Engineer: This site on an octopus poly [ADP-ribose] polymerase mixes arginines and aspartates with tyrosine rings and a proline. How does a small helical binder satisfy those charges while covering the nonpolar surfaces between them?

The target sequence: MGDKELIKIVPVTSGSEYDDIQATFRRNLPSYRIIKIERIQNKTLCQRYKALKEQFEAENPKITNEVDGLWHGTTAECVERINRYGFNCRYCSKNGTYGEGVYFAKSIRYSADDTYSTPDHHKIKTIYKCSVLVGRVIQGQRRLKVLHGSYNSAVDDIQRPDIYVTFDDSQAYPNYLITFSKALVTL

The starting 67-residue binder: SEYAKEFSKFSKEELEIILEILHDIDMELYHLKDKLGPNASKEIKDKIHKKLSIVDEMFSDAVDVMQ

The two are predicted to dock like this:
């Protein structure tokens, strides 16, 4: 990536990156087909993410601070913004059950539901596969906006986390964008 | 898992319908969990989680049979 091109969207058409995502879709979303997979290479966002990762590792040396392969379903109109600015908490829902932040799920089936991966007028859906700096987690609550103490993220259930909520714009990185639709949607 | 034998008796078309039903149940359980909120009792959370696990197991077995 040169000085004038800080963001590069790279098609993923084969190899282990492709095969891993395809296998996940076949196992969890058998009624859908992948239209395309794109790797998001955003130099500025990646540098900010790595800096925050180093900070979390220094603050929380005895825990695993990063989770790979969390999912974020979104609408097609949000894609350009996410690719450029990442997961900005300014655009998060004010009505989230577990806090007013950005939501990431372990379950691709949860994130791929039409509620989160909202189909466009051509029935095309979008989902991100992300790395997330979860750090020290706290039980999420409605109206939670700011984490106190040494906590870094909120979860739906502290015993069995399925959903993570972030409150810092640099806490997640959109590694892959997957564009997909129902396999039986013709013409 | 334990559902695969029973699911092998269905056609691919029937399994696709069963998978849609299982997905809808999964989402309704998540909606219930969200509606009850983070302060629901441990007993309620454990029962919802058990149902989610059963549905996920059925889903996985149905997919394995279909593919």
């Amino acid at each position: 990536m040169g000085d004038k091109e800080l963001i590069k969207i790279v098609p993923v058409t084969s190899g282990s990156e492709y095969d891993d995502i395809q296998a996940t879709f076949r196992r969890n979303l058998p009624s859908y087909r992948i239209i395309k997979i794109e790797r998001i290479q955003n130099k500025t966002l990646c540098q900010r993410y790595k800096a925050l990762k180093e900070q979390f590792e220094a603050e929380n040396p005895k825990i695993t601070n990063e989770v790979d392969g969390l999912w974020h379903g979104t609408t097609a109109e949000c894609v350009e913004r996410i690719n450029r600015y990442g997961f900005n908490c300014r655009y998060c829902s004010k009505n989230g059950t577990y806090g007013e932040g950005v939501y990431f799920a372990k379950s691709i089936r949860y994130s791929a539901d039409d509620t989160y991966s909202t189909p466009d007028h051509h029935k095309i859906k979008t989902i991100y596969k992300c790395s997330v700096l979860v750090g020290r987690v706290i039980q999420g609550q409605r109206r939670l906006k700011v984490l106190h103490g040494s906590y870094n993220s909120a979860v739906d259930d502290i015993q069995r986390p399925d959903i993570y909520v972030t409150f810092d714009d640099s806490q997640a990185y959109p590694n892959y964008l997957i564009t997909f639709s129902k396999a039986l949607v013709t013409l | 898992s334990e559902y695969a034998k029973e699911f092998s008796k269905f056609s691919k078309e029937e399994l696709e319908i069963i998978l849609e039903i299982l997905h809808d149940i999964d989402m309704e359980l998540y909606h219930l969990k969200d509606k009850l909120g983070p302060n629901a009792s441990k007993e309620i959370k454990d029962k919802i989680h058990k149902k989610l696990s059963i549905v996920d197991e059925m889903f996985s077995d149905a997919v394995d049979v279909m593919q």

Analyst: Mainly through its second and third helices and the loop joining them. The structures, and every verdict on whether binding rises, falls or holds, come from computation rather than measurement. Each variant is compared with the baseline, the best design so far, and all mutations are in the binder.

Engineer: What does D34F+F59E do?

Analyst: It is strongly disfavored by the calculation. Asp34, in helix 2, hydrogen-bonds to target Tyr98 and Arg142; phenylalanine lies against Tyr98, Tyr110 and Ile163 but cannot form those bonds. Phe59, in helix 3, covers target Asn28, Pro30 and Arg109, whereas glutamate keeps only Arg109, now through a salt bridge. Binder Asp26 also loses its bridge to that arginine. Either mutation could be responsible.

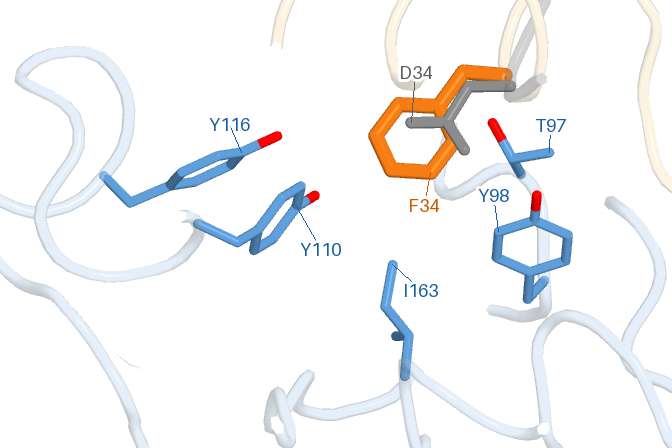
D34F near target Tyr98, Tyr110 and Ile163, with the old side chain gray, the new one orange and target residues blue. In every panel, a dashed line is a polar contact in that particular model; a bond that most other predictions lack is treated as absent in the text.

Engineer: And K42T+F59D?

Analyst: The calculation strongly disfavors this too. Lys42, in helix 3, only grazes target Gln159, and threonine has no stable partner. Asp59 pairs with target Arg109 but leaves Asn28 and Pro30. A salt bridge seems a poor substitute for the ring's broad surface.

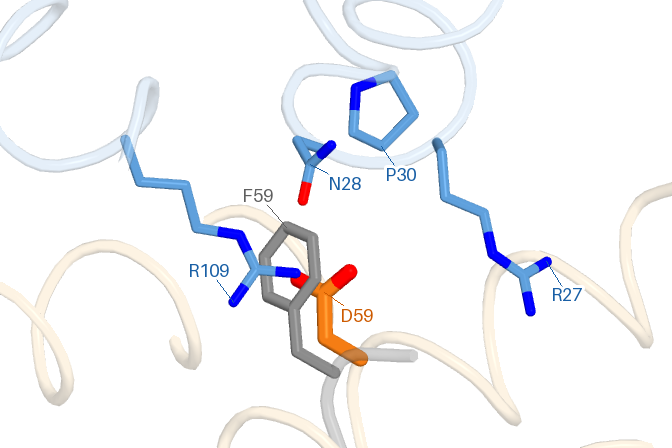
F59D beside target Asn28, Pro30 and Arg109.

Engineer: How does P38V+K45Y fare?

Analyst: It is heavily disfavored, and no reliable bound arrangement emerges. In the baseline, loop residue Pro38 rests against target Gln139, Gly140 and Gln141, while Lys45 in helix 3 is marginal. Proline restricts the backbone and may hold the loop in shape, but there are no trustworthy new contacts to test that idea.

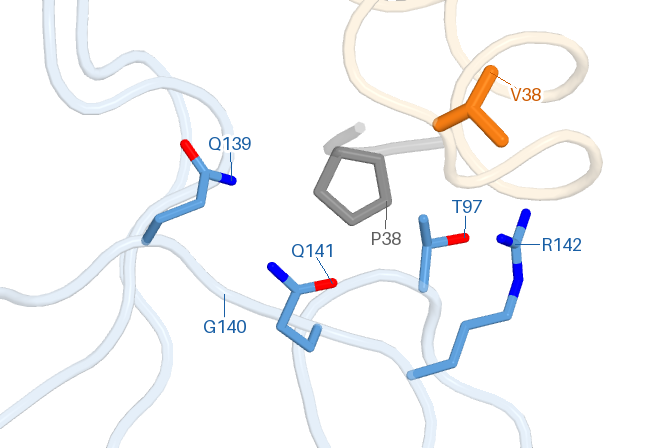
P38V, overlaid on the earlier design's pose, near target Gln139, Gly140 and Gln141.

Engineer: What about Y30F+F59R?

Analyst: The calculation disfavors it. In helix 2, Phe30 meets target Tyr110 just as Tyr30 does, though without a hydroxyl. Arg59 hydrogen-bonds to target Asn28 and the Arg27 backbone, but gives up Pro30 and brings positive charge close to Arg109. Repulsion may offset the new bonds.

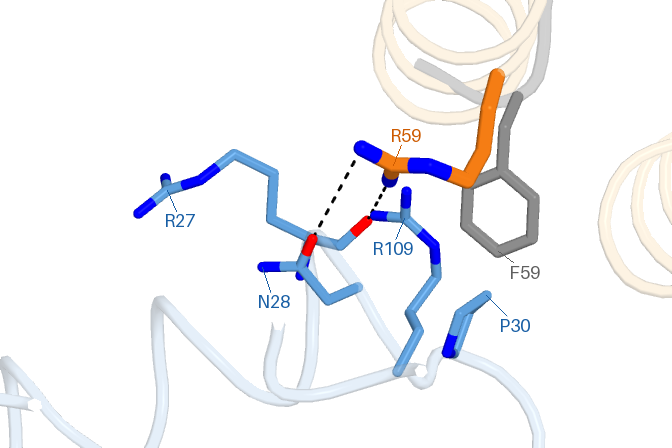
F59R among target Arg27, Asn28, Pro30 and Arg109.

Engineer: Suppose the mutations are L19Y+F59H.

Analyst: That pair is disfavored. Leu19, in helix 2, only brushes target Pro30, whereas tyrosine settles against it and hydrogen-bonds to the Asn28 backbone. His59 keeps target Asn28 and Arg109 but loses Pro30. The smaller, more polar ring may suit this patch less well, even with Tyr19 covering the proline.

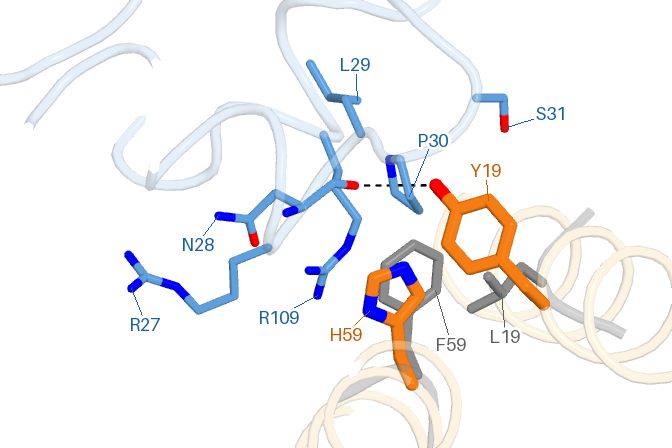
L19Y and F59H around target Asn28, Pro30 and Arg109.

Engineer: What happens with K45H+F59T?

Analyst: It is disfavored by a wide margin. Lys45's faint contacts with target Gln139, Asp157 and Arg160 vanish with histidine. Thr59 hardly reaches target Arg27 and Arg109, and is probably too short to fill the ring's place. Farther away, binder Lys33 loses its bridge to target Asp162.

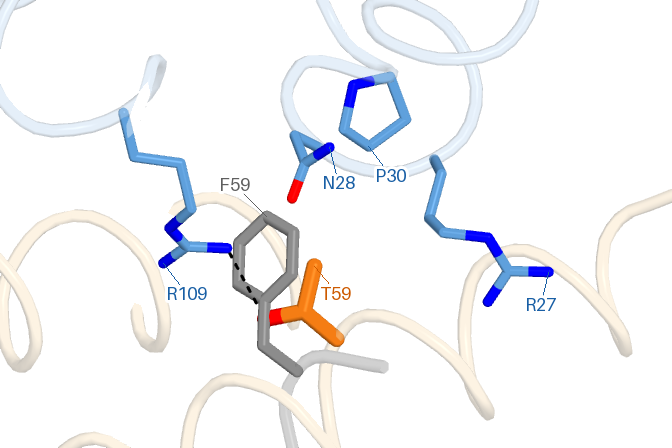
F59T with target Arg27, Asn28, Pro30 and Arg109.

Engineer: How about Y30H+N39Q?

Analyst: The calculation disfavors the combination. His30 still touches target Tyr110. In the loop, Asn39 hydrogen-bonds to target Gln141, but the longer glutamine finds no lasting partner, and neighboring Pro38 slips off target Gly140. Loop fit may be the problem, although the ring change could contribute.

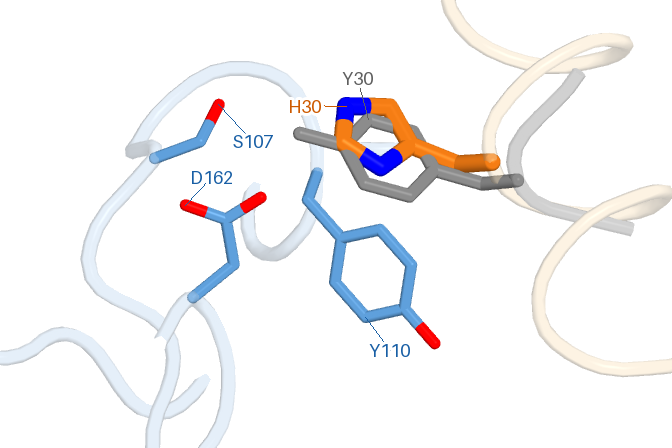
Y30H near target Ser107, Tyr110 and Asp162.

Engineer: And D56E+V63Q, both in helix 3?

Analyst: They are disfavored. Asp56 forms a salt bridge with target Arg109, which glutamate scarcely contacts, so the right charge may also need the right reach. Gln63 retains valine's contact with target Pro30 and hydrogen-bonds to the Arg26 backbone, but binder Gln67 loses its own bond there, and Met66 leaves Pro30.

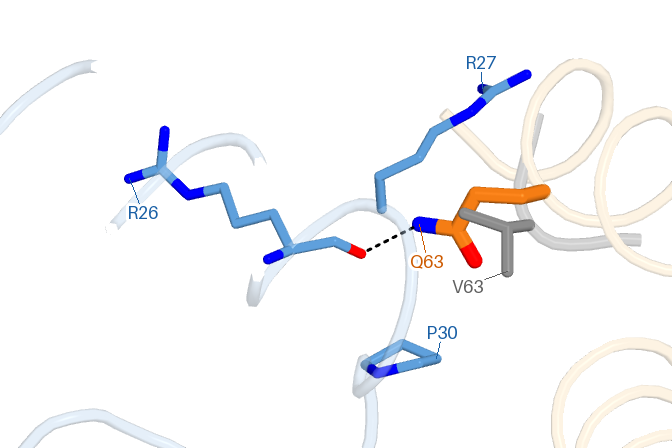
V63Q beside target Arg26, Arg27 and Pro30.

Engineer: What is the verdict on M27W+H49D?

Analyst: Strongly disfavored, with no dependable placement of the binder. In the baseline, Met27 in helix 2 fits against target Tyr110 and Asp113, and His49 in helix 3 lies along target Arg160. Rigid tryptophan might crowd a space that suits flexible methionine, and aspartate removes a ring, but both explanations are conjecture.

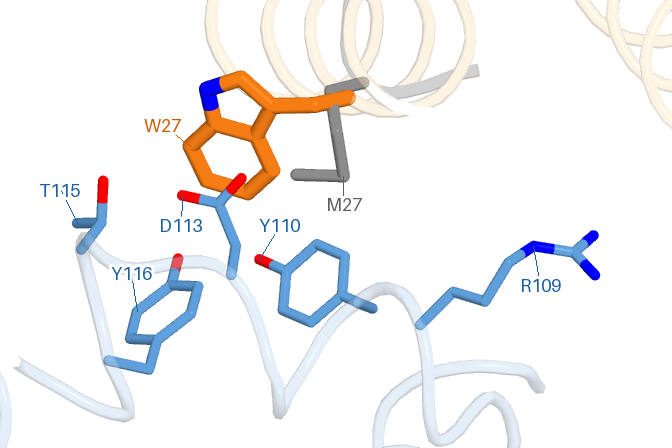
M27W near target Arg109, Tyr110 and Asp113.

Engineer: What comes of K42S+V63D?

Analyst: The calculation disfavors it sharply. Ser42 loses lysine's slight touch on target Gln159. Asp63 forms salt bridges with target Arg26 and Arg27 but abandons Pro30, as does binder Met66, and Asn39 loses its bond to target Gln141. Exposed salt bridges compete with water, so they may not repay the lost contacts.

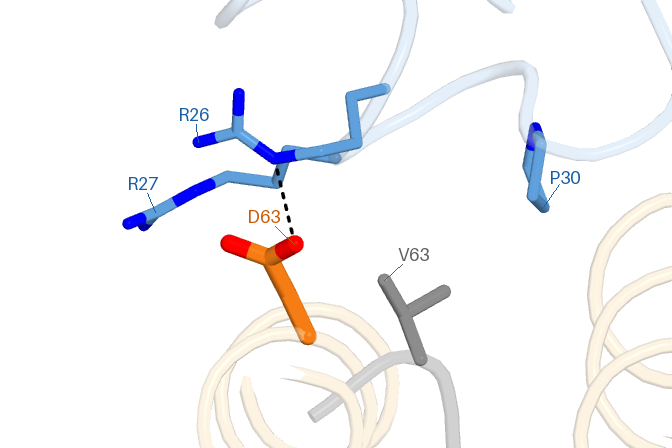
V63D with target Arg26, Arg27 and Pro30.

Engineer: How does E16Y+K33R, in helix 2, compare?

Analyst: It is favored by the calculation and becomes the baseline. Glu16 has no regular partner, while tyrosine rests on target Val185. Arg33 preserves lysine's bridges to target Asp156 and Asp162, with a broader charged group well suited to carboxylates. Binder Tyr30 gains a hydrogen bond to target Ser107, although His23 and Gln67 lose theirs to target Asp113 and Arg26. Either mutation could supply the gain.

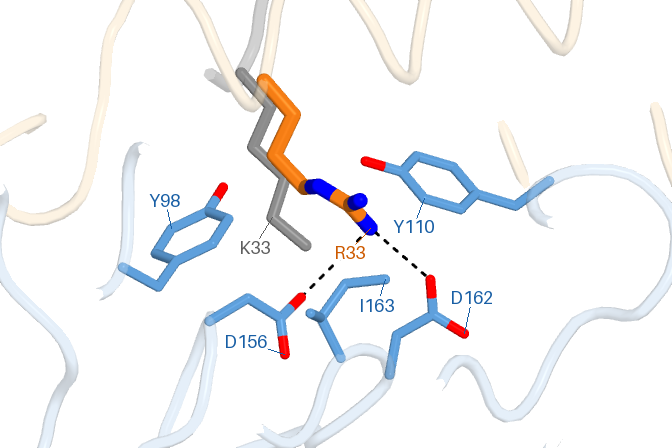
K33R near target Asp156 and Asp162.

Engineer: On that baseline, what does L19I+H31K do?

Analyst: The calculation favors it, so both mutations carry forward. Their own contacts don't explain why: Ile19 skims target Pro30 as leucine does, and neither histidine nor lysine at 31, also in helix 2, engages the target steadily. Binder Met27 gains contact with target Arg109 and Gln67 recovers its bond to the Arg26 backbone, perhaps through a small shift in seating.

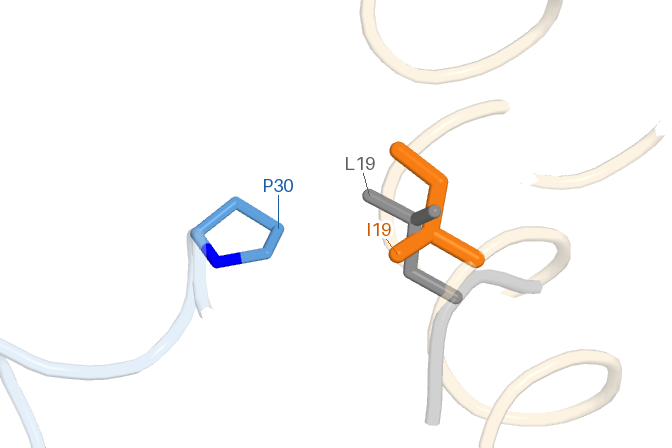
L19I beside target Pro30.

Engineer: And E20D+D26E, on the same helix?

Analyst: The calculation is essentially indifferent, and the baseline stays. Glu20 bridges to target Lys182 in this baseline, and the shorter aspartate lets go. Glu26 keeps aspartate's bridge to target Arg109. The Lys182 pairing looks dispensable, unless the other mutation compensates.

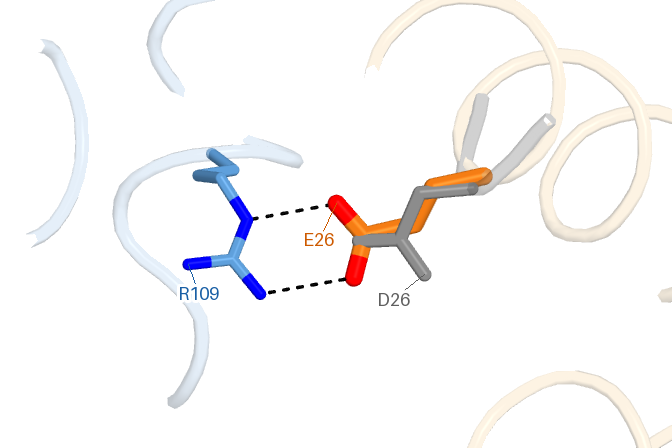
D26E beside target Arg109.

Engineer: What about R33F+Q67R?

Analyst: It is strongly disfavored. Phe33 lies against target Asp156 and Asp157, but cannot replace arginine's bridges to Asp156 and Asp162. At the binder's tip, Arg67 loses glutamine's bond to the target Arg26 backbone and merely brushes Arg27. Binder Tyr30 also loses target Ser107. A nonpolar ring against carboxylates is a plausible cost, though not isolated here.

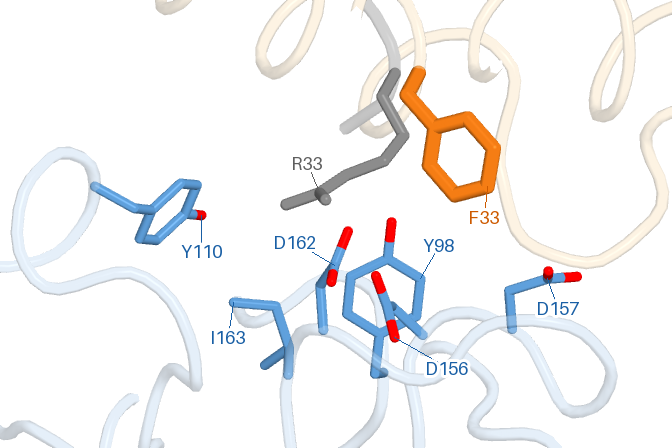
R33F near target Asp156, Asp157 and Asp162.

Engineer: How does D26E+M66L fare?

Analyst: It is neither favored nor disfavored, leaving the baseline in place. Glu26 again bridges to target Arg109. Near the end of helix 3, Leu66 only grazes target Pro30, like methionine in this baseline. Binder Tyr16 trades target Val185 for Pro30, among other shifts that seem to balance out.

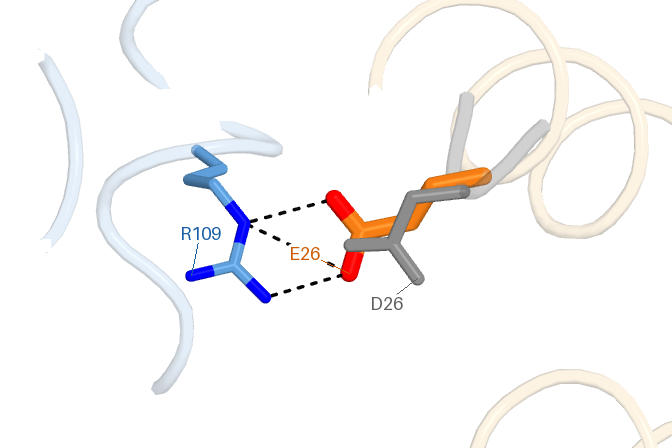
D26E with target Arg109.

Engineer: Which design is best overall?

Analyst: The one carrying E16Y+L19I+H31K+K33R, which is favored over the start and has a confidently predicted interface.

Its sequence: SEYAKEFSKFSKEELYIIIEILHDIDMELYKLRDKLGPNASKEIKDKIHKKLSIVDEMFSDAVDVMQ

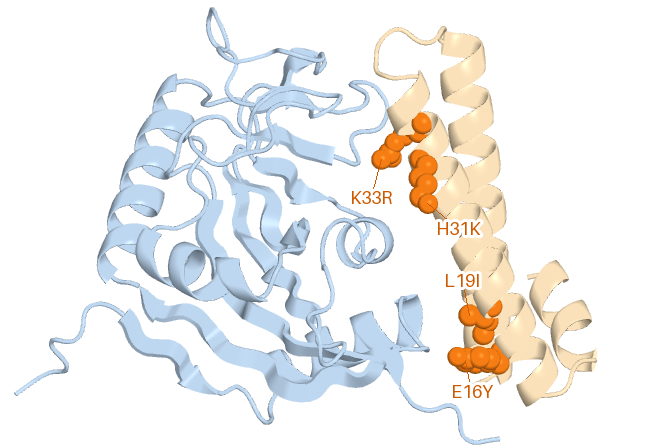
The final complex, with the target pale blue, the binder pale orange and side chains that differ from the start as orange spheres.

Engineer: So what does this target want from a binder?

Analyst: Mutations come in pairs, so single-position lessons are inferences. The predictions favor phenylalanine at binder position 59, spanning target Asn28, Pro30 and Arg109; every replacement tried loses Pro30 and belongs to a disfavored variant. They favor acids around target Arg109, with aspartate or glutamate at 26 and aspartate at 56, and a positive charge at 33 facing target Asp156 and Asp162.

The best model also uses binder Tyr30 and Asp34 against the target's Tyr98, Ser107 and Tyr110 patch, Pro38 and Asn39 against the Gln141 loop, and Asp46 and His49 against Arg160. Flexible Met27 and small, nonpolar Val63 fill out the interface, while Tyr16 offers a useful but apparently movable edge contact.

The predictions argue against trading nonpolar cover for salt bridges at 59 or 63, putting phenylalanine in place of the charges at 33 or 34, adding bulk at 27, and disturbing the loop at 38 and 39.